# Fitting an antibody to ribosomal protein eS6

A glutamate on a strand of the target sat where the two antibody chains met. In the starting design, light-chain tyrosines and a histidine hydrogen-bonded to it, while the heavy-chain CDR-H3 loop held its backbone. The target was small ribosomal subunit protein eS6 from Methanothermobacter thermautotrophicus, and the binder was an antibody Fv.

Target sequence: MAFKVVISDKEKSVQMEVDPSESRGLIGLTIGDEFDGSIIGLSGYKLKITGGSDKNGFPMKKTVPGARRIRSLVSGGVGYKPRRDGERRRKTFRGNTISDDIVQINTVVIEKGEKPLEELLGADEE

Starting design: VH: QVQLVQSGAEVKKPGSSVKVSCKASGGTFEYIYIHWVRQAPGQGLEWIGRIFPLYDRTNYNQKFKGRATITADKSTSTAYMELSSLRSEDTAVYYCARATLRNPALLRYWGQGTLVTVSS VL: QIQLTQSPSSLSASVGDRVTITCSASSSVLFLYWYQQKPGKAPKAWIYYASNLLSGVPSRFSGSGSGTDYTLTISSLQPEDFATYYCQQHWDYELTFGGGTKVEIK

Backbone model:
């Protein structure tokens, strides 16, 4: 199953498919890491990982190390908004490290390349 | 504007090789995927492999690994597929098809096809 | 390796009929595509991500489904719709196609 990579630049976002065999350079990176966009064919770009989700839909949490899943009590934050004051709920999170169980990786542009993202992604073919 | 033009039909003997060309125009050749797909007479579509020219990266259907070779010449914007050790069941129309970096498995544009006939 | 089974393999229908073609995957897929092919011509990309029509595809076409079961529907068949339709998925870099569904005039 291919990775879905979401790339945000200002208020715009685009997404692309990246096959796992094409994305070995992403394995082991964590939320907050920057990487050379050439790993996924985006020559000249520098990207930063901001989040993602695993194949079961559990969101990655920056403060949870590794590729494991944990259940933690939360009073608010990613994927949970309390309905009353003081309410906490157990939520399942996926750790901050990319491995082969991740199906979506969220990124933001840190440095732009010479060509616009839309050109590299083939927007002129749509 | 996007166009894929393939080399002409070929008749080959069993045991020989064939090399089909696919010239791409429109867009930036280095940033596209070129796929090869064949269709035997009266049959469905069968994926052979692909190339990403920027990195000369190829991937093959395991059925064809060892017999198929896909290459690209960036200076001429042309992809090639060579199939060796031909057999009669390799008789088919061979297509090249173009996908974008955004959707590398969406075969948006196709060449006209090249009939390869393998007969003794 | 994921296998796609299309049903029916062929059908006969009249202009104006509603036509439904199915595509079943041997395991769950994330991205499913449809192609239209007329005799003697290369296939044309028709639907991507199960339900999104490519530019130039008439609105009488629709796609739906998720996981293992997908459909292509033509709400009111037109003469230009007589063709063979193929579904396609990919696992990593490997593409697989369904066996095709031939739509013929009755």
């Amino acid at each position: 199953m291919a990775f879905k990579v979401v790339i945000s630049d200002k208020e715009k976002s685009v997404q692309m498919e990246v096959d796992p065999s094409e994305s070995r350079g992403l394995i082991g990176l964590t939320i907050g890491d920057e990487f050379d966009g050439s790993i996924i064919g985006l020559s000249g770009y520098k990207l930063k990982i901001t989040g993602g989700s695993d194949k079961n839909g559990f969101p990655m949490k920056k403060t949870v190390p590794g590729a494991r899943r944990i259940r933690s009590l939360v009073s608010g934050g990613v994927g949970y908004k309390p309905r009353r004051d003081g309410e906490r709920r157990r939520k399942t999170f996926r750790g901050n490290t990319i491995s082969d169980d991740i199906v979506q990786i969220n990124t933001v542009v840190i440095e732009k390349g010479e060509k616009p993202l839309e050109e590299l992604l083939g927007a002129d073919e749509e | 504007q996007v166009q894929l033009v393939q080399s002409g039909a070929e008749v080959k003997k069993p045991g020989s090789s064939v090399k089909v060309s696919c010239k791409a125009s429109g867009g930036t050749f280095e940033y596209i995927y070129i796929h090869w797909v064949r269709q035997a007479p009266g049959q469905g579509l069968e994926w052979i492999g692909r190339i990403f020219p920027l990195y000369d990266r190829t991937n093959y259907n395991q059925k064809f690994k060892g017999r198929a070779t896909i290459t690209a010449d960036k200076s001429t914007s042309t992809a090639y597929m060579e199939l060796s050790s031909l057999r009669s069941e390799d008789t088919a129309v061979y297509y090249c098809a173009r996908a974008t970096l955004r959707n590398p498995a969406l075969l948006r544009y196709w060449g006209q096809g090249t009939l390869v006939t393998v007969s003794s | 390796q994921i296998q796609l089974t299309q049903s029916p393999s062929s059908l006969s229908a009249s202009v104006g009929d509603r036509v439904t073609i199915t595509c079943s995957a041997s395991s769950s897929v994330l991205f499913l595509y449809w192609y239209q092919q007329k005799p003697g011509k290369a296939p044309k990309a028709w639907i991507y991500y199960a339900s999104n029509l490519l530019s130039g595809v008439p609105s009488r076409f629709s796609g739906s489904g998720s996981g293992t079961d997908y459909t292509l529907t033509i709400s009111s068949l037109q003469p230009e719709d007589f063709a063979t339709y193929y579904c396609q998925q990919h696992w990593d870099y490997e593409l697989t196609f369904g066996g095709g569904t031939k739509v013929e005039i009755k």

That glutamate was target E17, with numbering sequential along each chain shown. Every structure and binding effect described here was a computational prediction, with nothing measured. Each trial changed the reference, meaning the best design so far, and was compared with it.

## Trial 1: Heavy-chain 57 and light-chain 91

This trial combined R to K at heavy-chain position 57 with W to I at light-chain position 91. The arginine had formed a salt bridge with target E22, and the tryptophan had rested on target M1.

The prediction flagged a possible affinity loss, and both changes were dropped. The complex could not be modelled reliably, and neither change could be blamed individually.

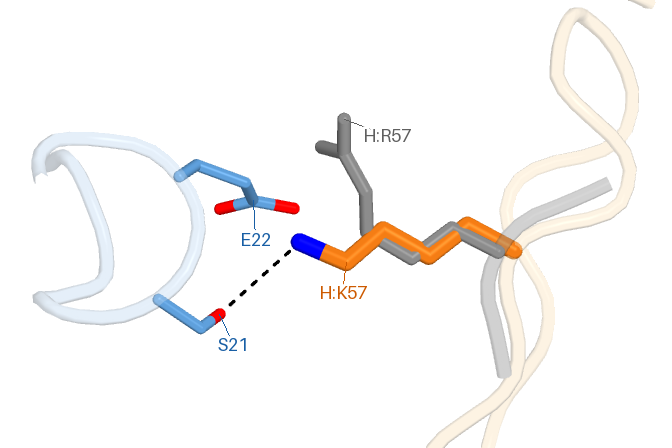
R to K at heavy-chain position 57 near target S21 and E22, with the old side chain gray, the new one orange and target residues blue. Here and below, any dashes link polar atoms that lie close in one sampled model; the description keeps to bonds found in a majority of the models.

## Trial 2: Heavy-chain 102

The change was R to W at heavy-chain position 102, in CDR-H3. The arginine had made backbone-to-backbone hydrogen bonds with target E17 and L121 and a salt bridge with target E118.

In this binder, tryptophan reduced predicted binding and was discarded. No dependable binding geometry emerged; perhaps the rigid ring was too bulky for so close an approach.

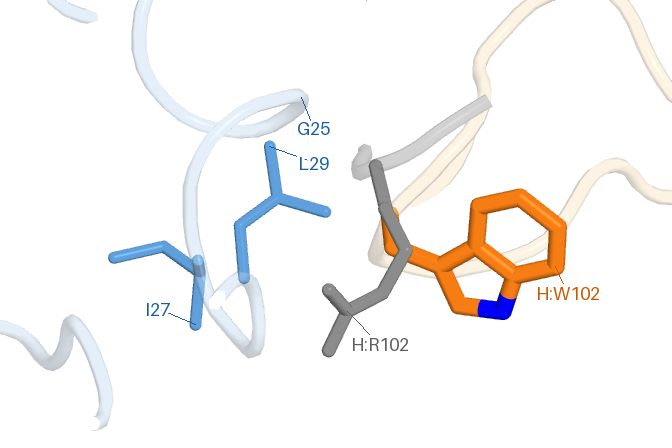
R to W at heavy-chain position 102, with the old binder laid onto the new pose, near target G25, I27 and L29.

## Trial 3: Heavy-chain 57

Here R to K at heavy-chain position 57 came alone, replacing the CDR-H2 arginine paired with target E22.

Where lysine went in, predicted affinity slipped, so arginine stayed. The binder's placement was uncertain, but positive charge alone apparently could not replace arginine in the starting design.

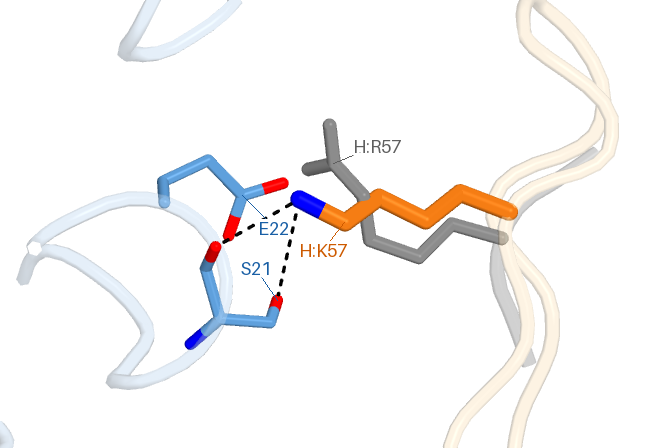
R to K at heavy-chain position 57, beside target S21 and E22.

## Trial 4: Heavy-chain 108

The change was R to N at heavy-chain position 108, where the arginine had only grazed target E125.

Computed affinity worsened, and the reference stood. With no trustworthy model of the complex, contacts could not explain why, though losing positive charge near the target's acidic tail may have mattered.

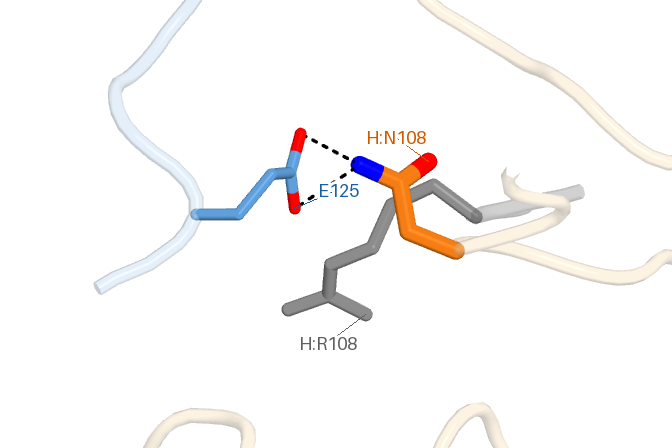
R to N at heavy-chain position 108, beside target E125.

## Trial 5: Heavy-chain 28 and light-chain 92

T to S at heavy-chain position 28 came with D to Y at light-chain position 92. The threonine had brushed target K115 and E119. The aspartate had hydrogen-bonded to target S21 while sitting near the like charge of target D19.

The pair was flagged for a possible loss of predicted affinity and dropped. The structure was too uncertain to interpret, leaving the cause unresolved.

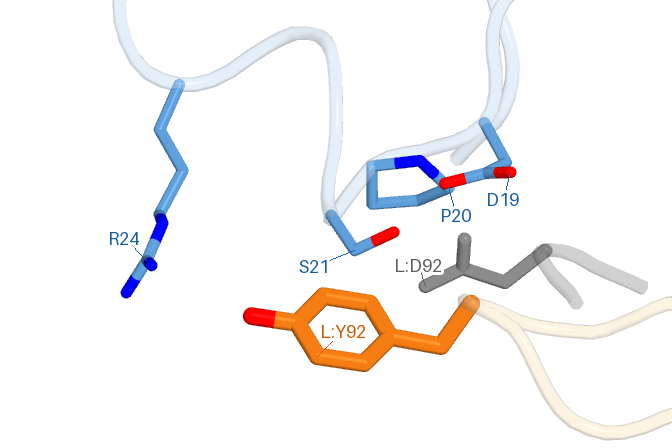
D to Y at light-chain position 92, near target D19, P20, S21 and R24.

## Trial 6: Heavy-chain 104

The change was P to R at heavy-chain position 104, in CDR-H3. The proline had lain against target E17.

In this binder, arginine greatly boosted predicted binding, and the design became the reference. Heavy-chain R104 hydrogen-bonded to the backbone of target E17 and formed salt bridges with target D19 and E22, while heavy-chain Y55 gained contact with target G41. Arginine's broad, positively charged tip probably suited the neighbouring acids, to which proline had offered neither charge nor a hydrogen-bond donor.

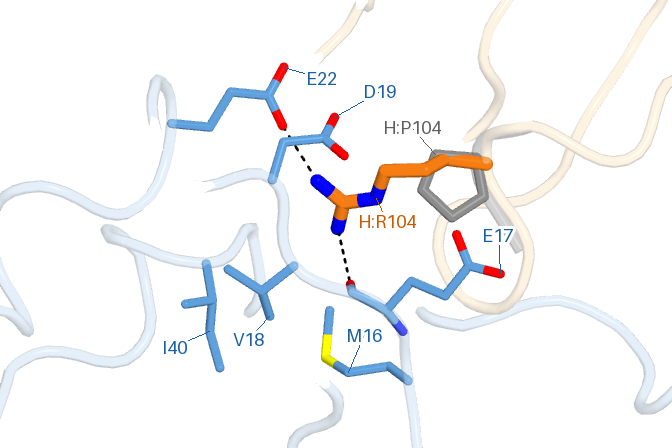
P to R at heavy-chain position 104, near target E17, D19 and E22.

## Trial 7: Heavy-chain 100 and 103

This trial made T to N at position 100 and N to R at position 103, both in heavy-chain CDR-H3. The threonine had rested on target G122, and the asparagine had skimmed target E17 and E125.

Where both changes were made, predicted affinity climbed sharply, giving a new reference. Heavy-chain N100 contacted target L121 and G122 and hydrogen-bonded to the backbone of target A123. Heavy-chain R103 lay against target E17 and paired with target D124, and heavy-chain L101 gained a backbone bond to target L121. Together, the changes seemed to fasten the loop to the target's tail.

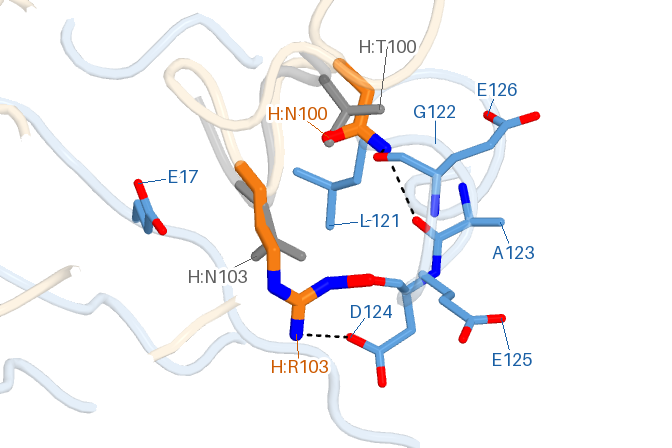
T to N at heavy-chain position 100 and N to R at 103, near target E17 and L121 through E126.

## Trial 8: Heavy-chain 50

The change was R to N at heavy-chain position 50, whose CDR-H2 arginine had formed a salt bridge with target D19.

Modelled affinity worsened, so arginine was retained. Asparagine made no lasting target contact, and heavy-chain R104 also lost its bridge to target D19. New hydrogen bonds from heavy-chain Y33 to target D19 and E22 apparently could not replace the charge pairing.

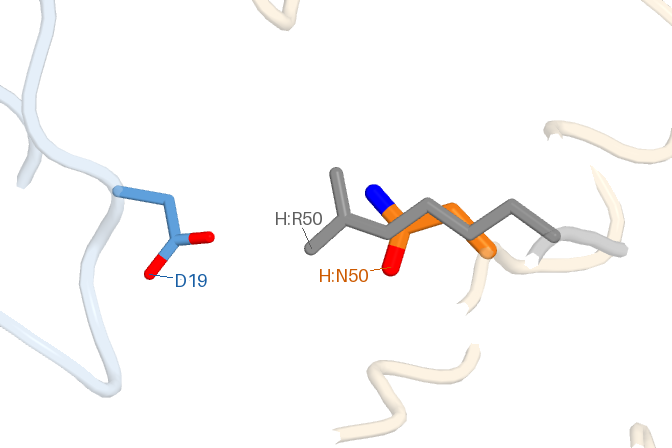
R to N at heavy-chain position 50, beside target D19.

## Trial 9: Heavy-chain 100 and 102

N to T at heavy-chain position 100 accompanied R to A at heavy-chain position 102. The asparagine had bonded to the backbone of target A123. The arginine had held the backbones of target E17, L121 and G122 and paired with target E118.

The prediction flagged the pair as possibly neutral for affinity, and the reference stayed. The links to target A123 and E118 disappeared, but heavy-chain A102 kept the backbone bonds to target E17 and L121 and nestled against target M16. Backbone pairing may have mattered more here than charge, although a new salt bridge from heavy-chain R98 to target E125 could have compensated.

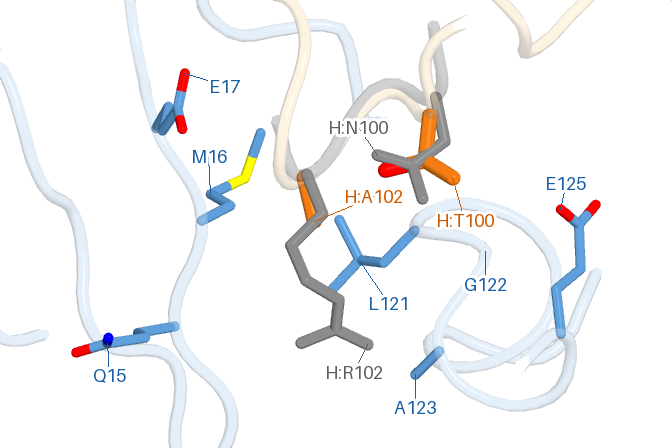
R to A at heavy-chain position 102 and N to T at 100, near target M16, E17, L121 and G122.

## Trial 10: Heavy-chain 100 and 102

This time N to T at heavy-chain position 100 came with R to E at heavy-chain position 102, again replacing the partners of target A123 and E118.

In this binder, the pair reduced predicted binding and was discarded. Heavy-chain E102 kept the same backbone bonds as alanine had. Because only that residue differed from trial 9, glutamate looked responsible, plausibly through repulsion from target E118 and D124.

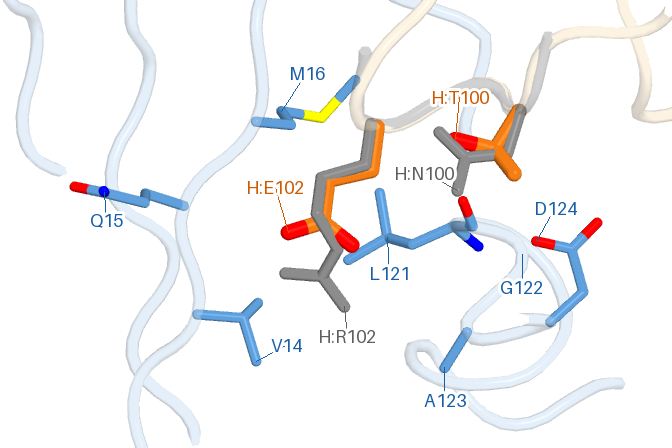
R to E at heavy-chain position 102 and N to T at 100, near target M16, L121, G122 and D124.

## Trial 11: Heavy-chain 101 and 104

The heavy-chain changes were L to R at position 101 and R to K at position 104. The leucine had sat among target M16, G41, L120 and L121, and the arginine had bridged target D19 and E22.

Where these changes were made, predicted affinity slipped, and neither was kept. Heavy-chain R101 reached target E22 and nearby backbone, while heavy-chain K104 retained a salt bridge only with target D19. Putting charge in a greasy patch, narrowing the reach of position 104, or both could have been costly.

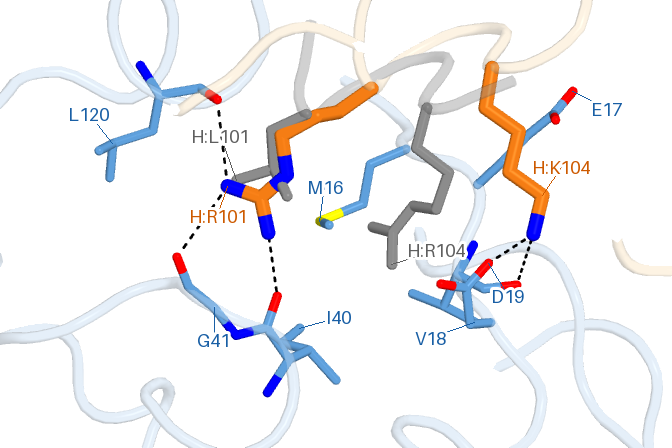
L to R at heavy-chain position 101 and R to K at 104, near target M16, D19, G41 and L120.

## Trial 12: Heavy-chain 57

The change was R to H at heavy-chain position 57, where arginine still paired with target E22.

Computed affinity was roughly maintained, and the reference was unchanged. Histidine found no stable target contact. The bridge seemed to have become dispensable, perhaps because heavy-chain R104 now also engaged target E22.

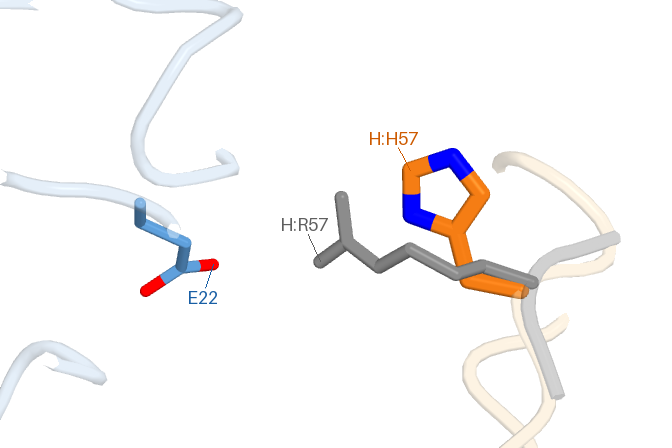
R to H at heavy-chain position 57, beside target E22.

## Trial 13: Heavy-chain 102 and 103

R to Q at heavy-chain position 102 came with R to G at heavy-chain position 103. These arginines had formed salt bridges with target E118 and D124, respectively.

The prediction flagged a possible affinity loss, so both arginines stayed. Both bridges vanished, heavy-chain Q102 lacked the backbone bond to target L121, and heavy-chain N100 let go of target G122 and A123. Less positive charge and glycine's flexibility may together have loosened the loop's hold.

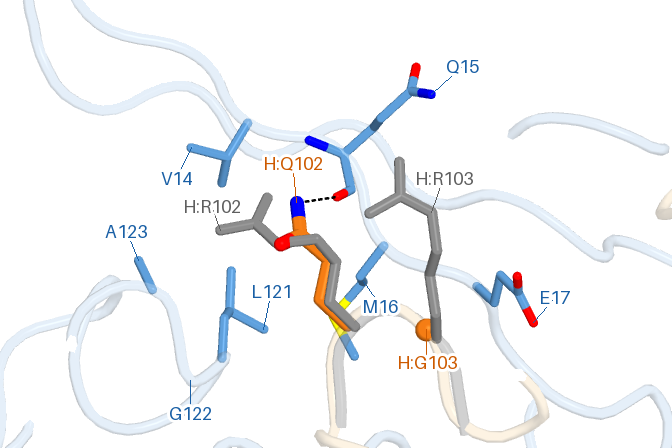
R to Q at heavy-chain position 102 and R to G at 103, near target Q15, M16, E17 and L121.

## Trial 14: Heavy-chain 57

R to K at heavy-chain position 57 was tried on the current reference, whose arginine formed a salt bridge with target E22.

In this binder, lysine boosted predicted binding and joined the reference. It only grazed target E22, and light-chain L54 and W91 lost contacts, so the contacts did not explain the gain. The contrast with trial 3 suggested that the remodelled CDR-H3 had altered what this position needed.

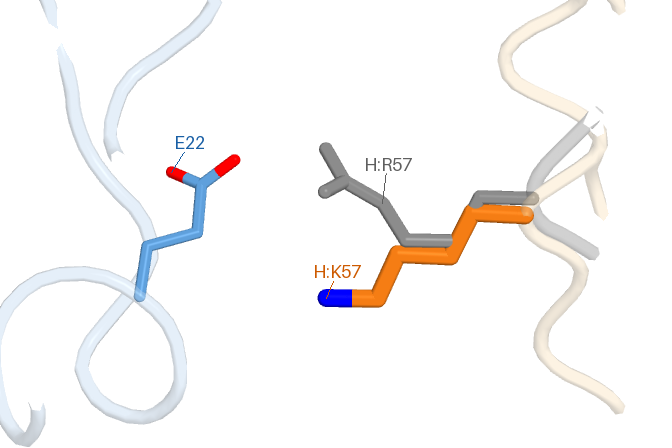
R to K at heavy-chain position 57, beside target E22.

## Trial 15: Heavy-chain 50

The change was R to Y at heavy-chain position 50, replacing a salt-bridge partner of target D19.

Where tyrosine went in, predicted affinity fell steeply, and the change was dropped. Tyrosine hydrogen-bonded to target D19, and heavy-chain K57 picked up a bridge to that acid, but heavy-chain R104 lost its own. As in trial 8, heavy-chain Y55 also lost its bond to the backbone of target S38. Heavy-chain R50 therefore seemed to support a wider network.

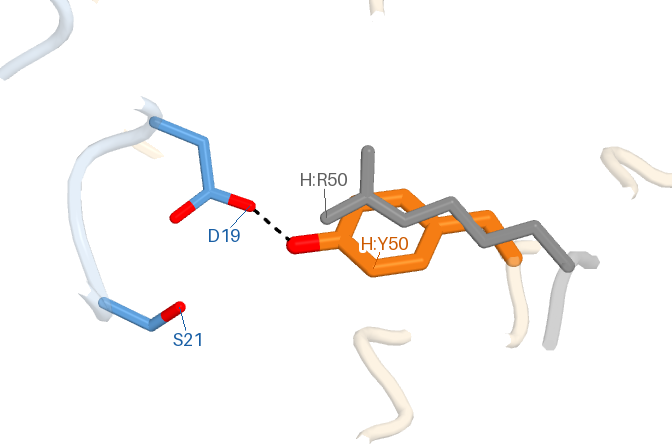
R to Y at heavy-chain position 50, beside target D19 and S21.

## Trial 16: Heavy-chain 104

The change was R to H at heavy-chain position 104. The arginine had bridged target D19 and E22 and bonded to the backbone of target E17.

Modelled affinity worsened, leaving the reference in place. Histidine lay against target E17 and V18 and hydrogen-bonded to target D19, but made neither salt bridge. It was probably too short and too seldom charged to serve both acids.

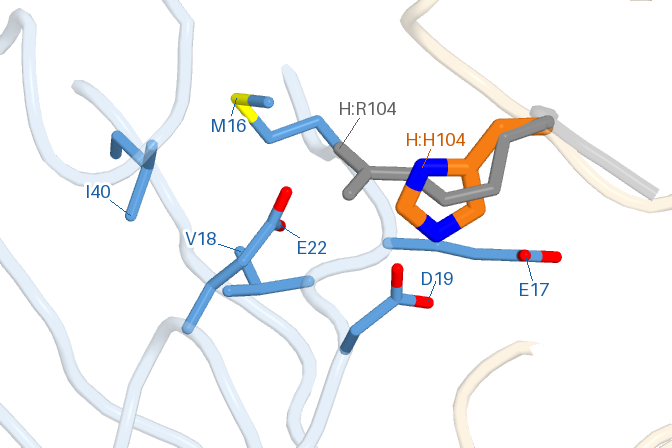
R to H at heavy-chain position 104, near target E17, V18, D19 and E22.

## Trial 17: Light-chain 30

The change was L to V at light-chain position 30, in CDR-L1, where leucine had leaned on target F3.

The prediction flagged a possible slight affinity gain, and valine was kept. It preserved that contact, while light-chain W91 regained target F3, light-chain L54 regained target E125, and heavy-chain R104 settled against target D19. The smaller side chain may have allowed a snugger fit.

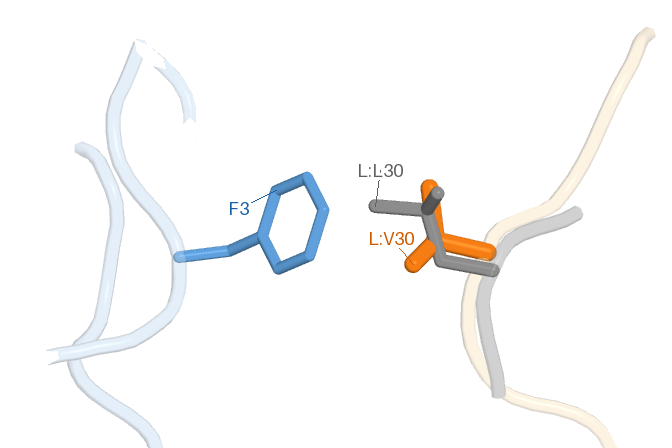
L to V at light-chain position 30, beside target F3.

## What the target wanted from a binder

The best design overall came from trial 17: VH: QVQLVQSGAEVKKPGSSVKVSCKASGGTFEYIYIHWVRQAPGQGLEWIGRIFPLYDKTNYNQKFKGRATITADKSTSTAYMELSSLRSEDTAVYYCARANLRRRALLRYWGQGTLVTVSS VL: QIQLTQSPSSLSASVGDRVTITCSASSSVVFLYWYQQKPGKAPKAWIYYASNLLSGVPSRFSGSGSGTDYTLTISSLQPEDFATYYCQQHWDYELTFGGGTKVEIK

It carried heavy-chain K57, N100, R103 and R104 and light-chain V30. Its predicted binding was far better than the starting design's, and its interface was modelled with confidence.

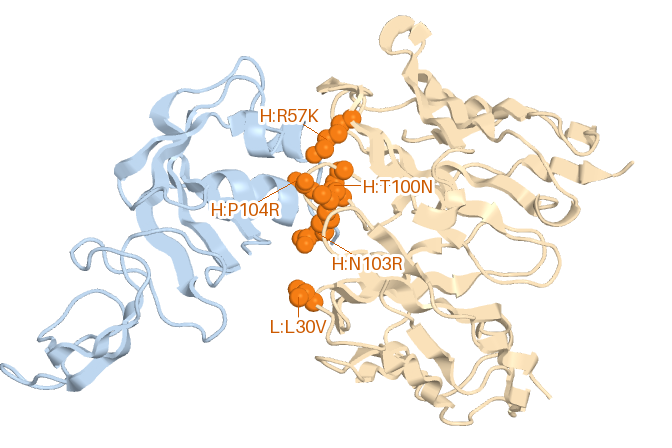
The whole final complex, with the target pale blue, the binder pale orange and side chains that differed from the start as orange spheres.

Above all, the predictions favored well-placed positive charge: arginine at heavy-chain position 104 to span target D19 and E22, and at heavy-chain position 50 to share target D19. Heavy-chain N100 and R103, favored as a pair, added a backbone hydrogen bond and a salt bridge along the target's tail.

Between those two, heavy-chain L101 filled the hydrophobic patch around target M16, L120 and L121. Heavy-chain position 102 paired with the target's backbone, using arginine or, in one combination, alanine. Light-chain Y33, Y49 and H90 held target E17, though they were never varied, and a compact hydrophobic residue at light-chain position 30 was slightly preferred against target F3.

The predictions disfavored tryptophan or glutamate at heavy-chain position 102, and the uncharged replacements tried for heavy-chain R50, R104 and R108. Lysine at heavy-chain position 57 was favored only after CDR-H3 had changed, so a change rejected in one design could be worth retesting in another.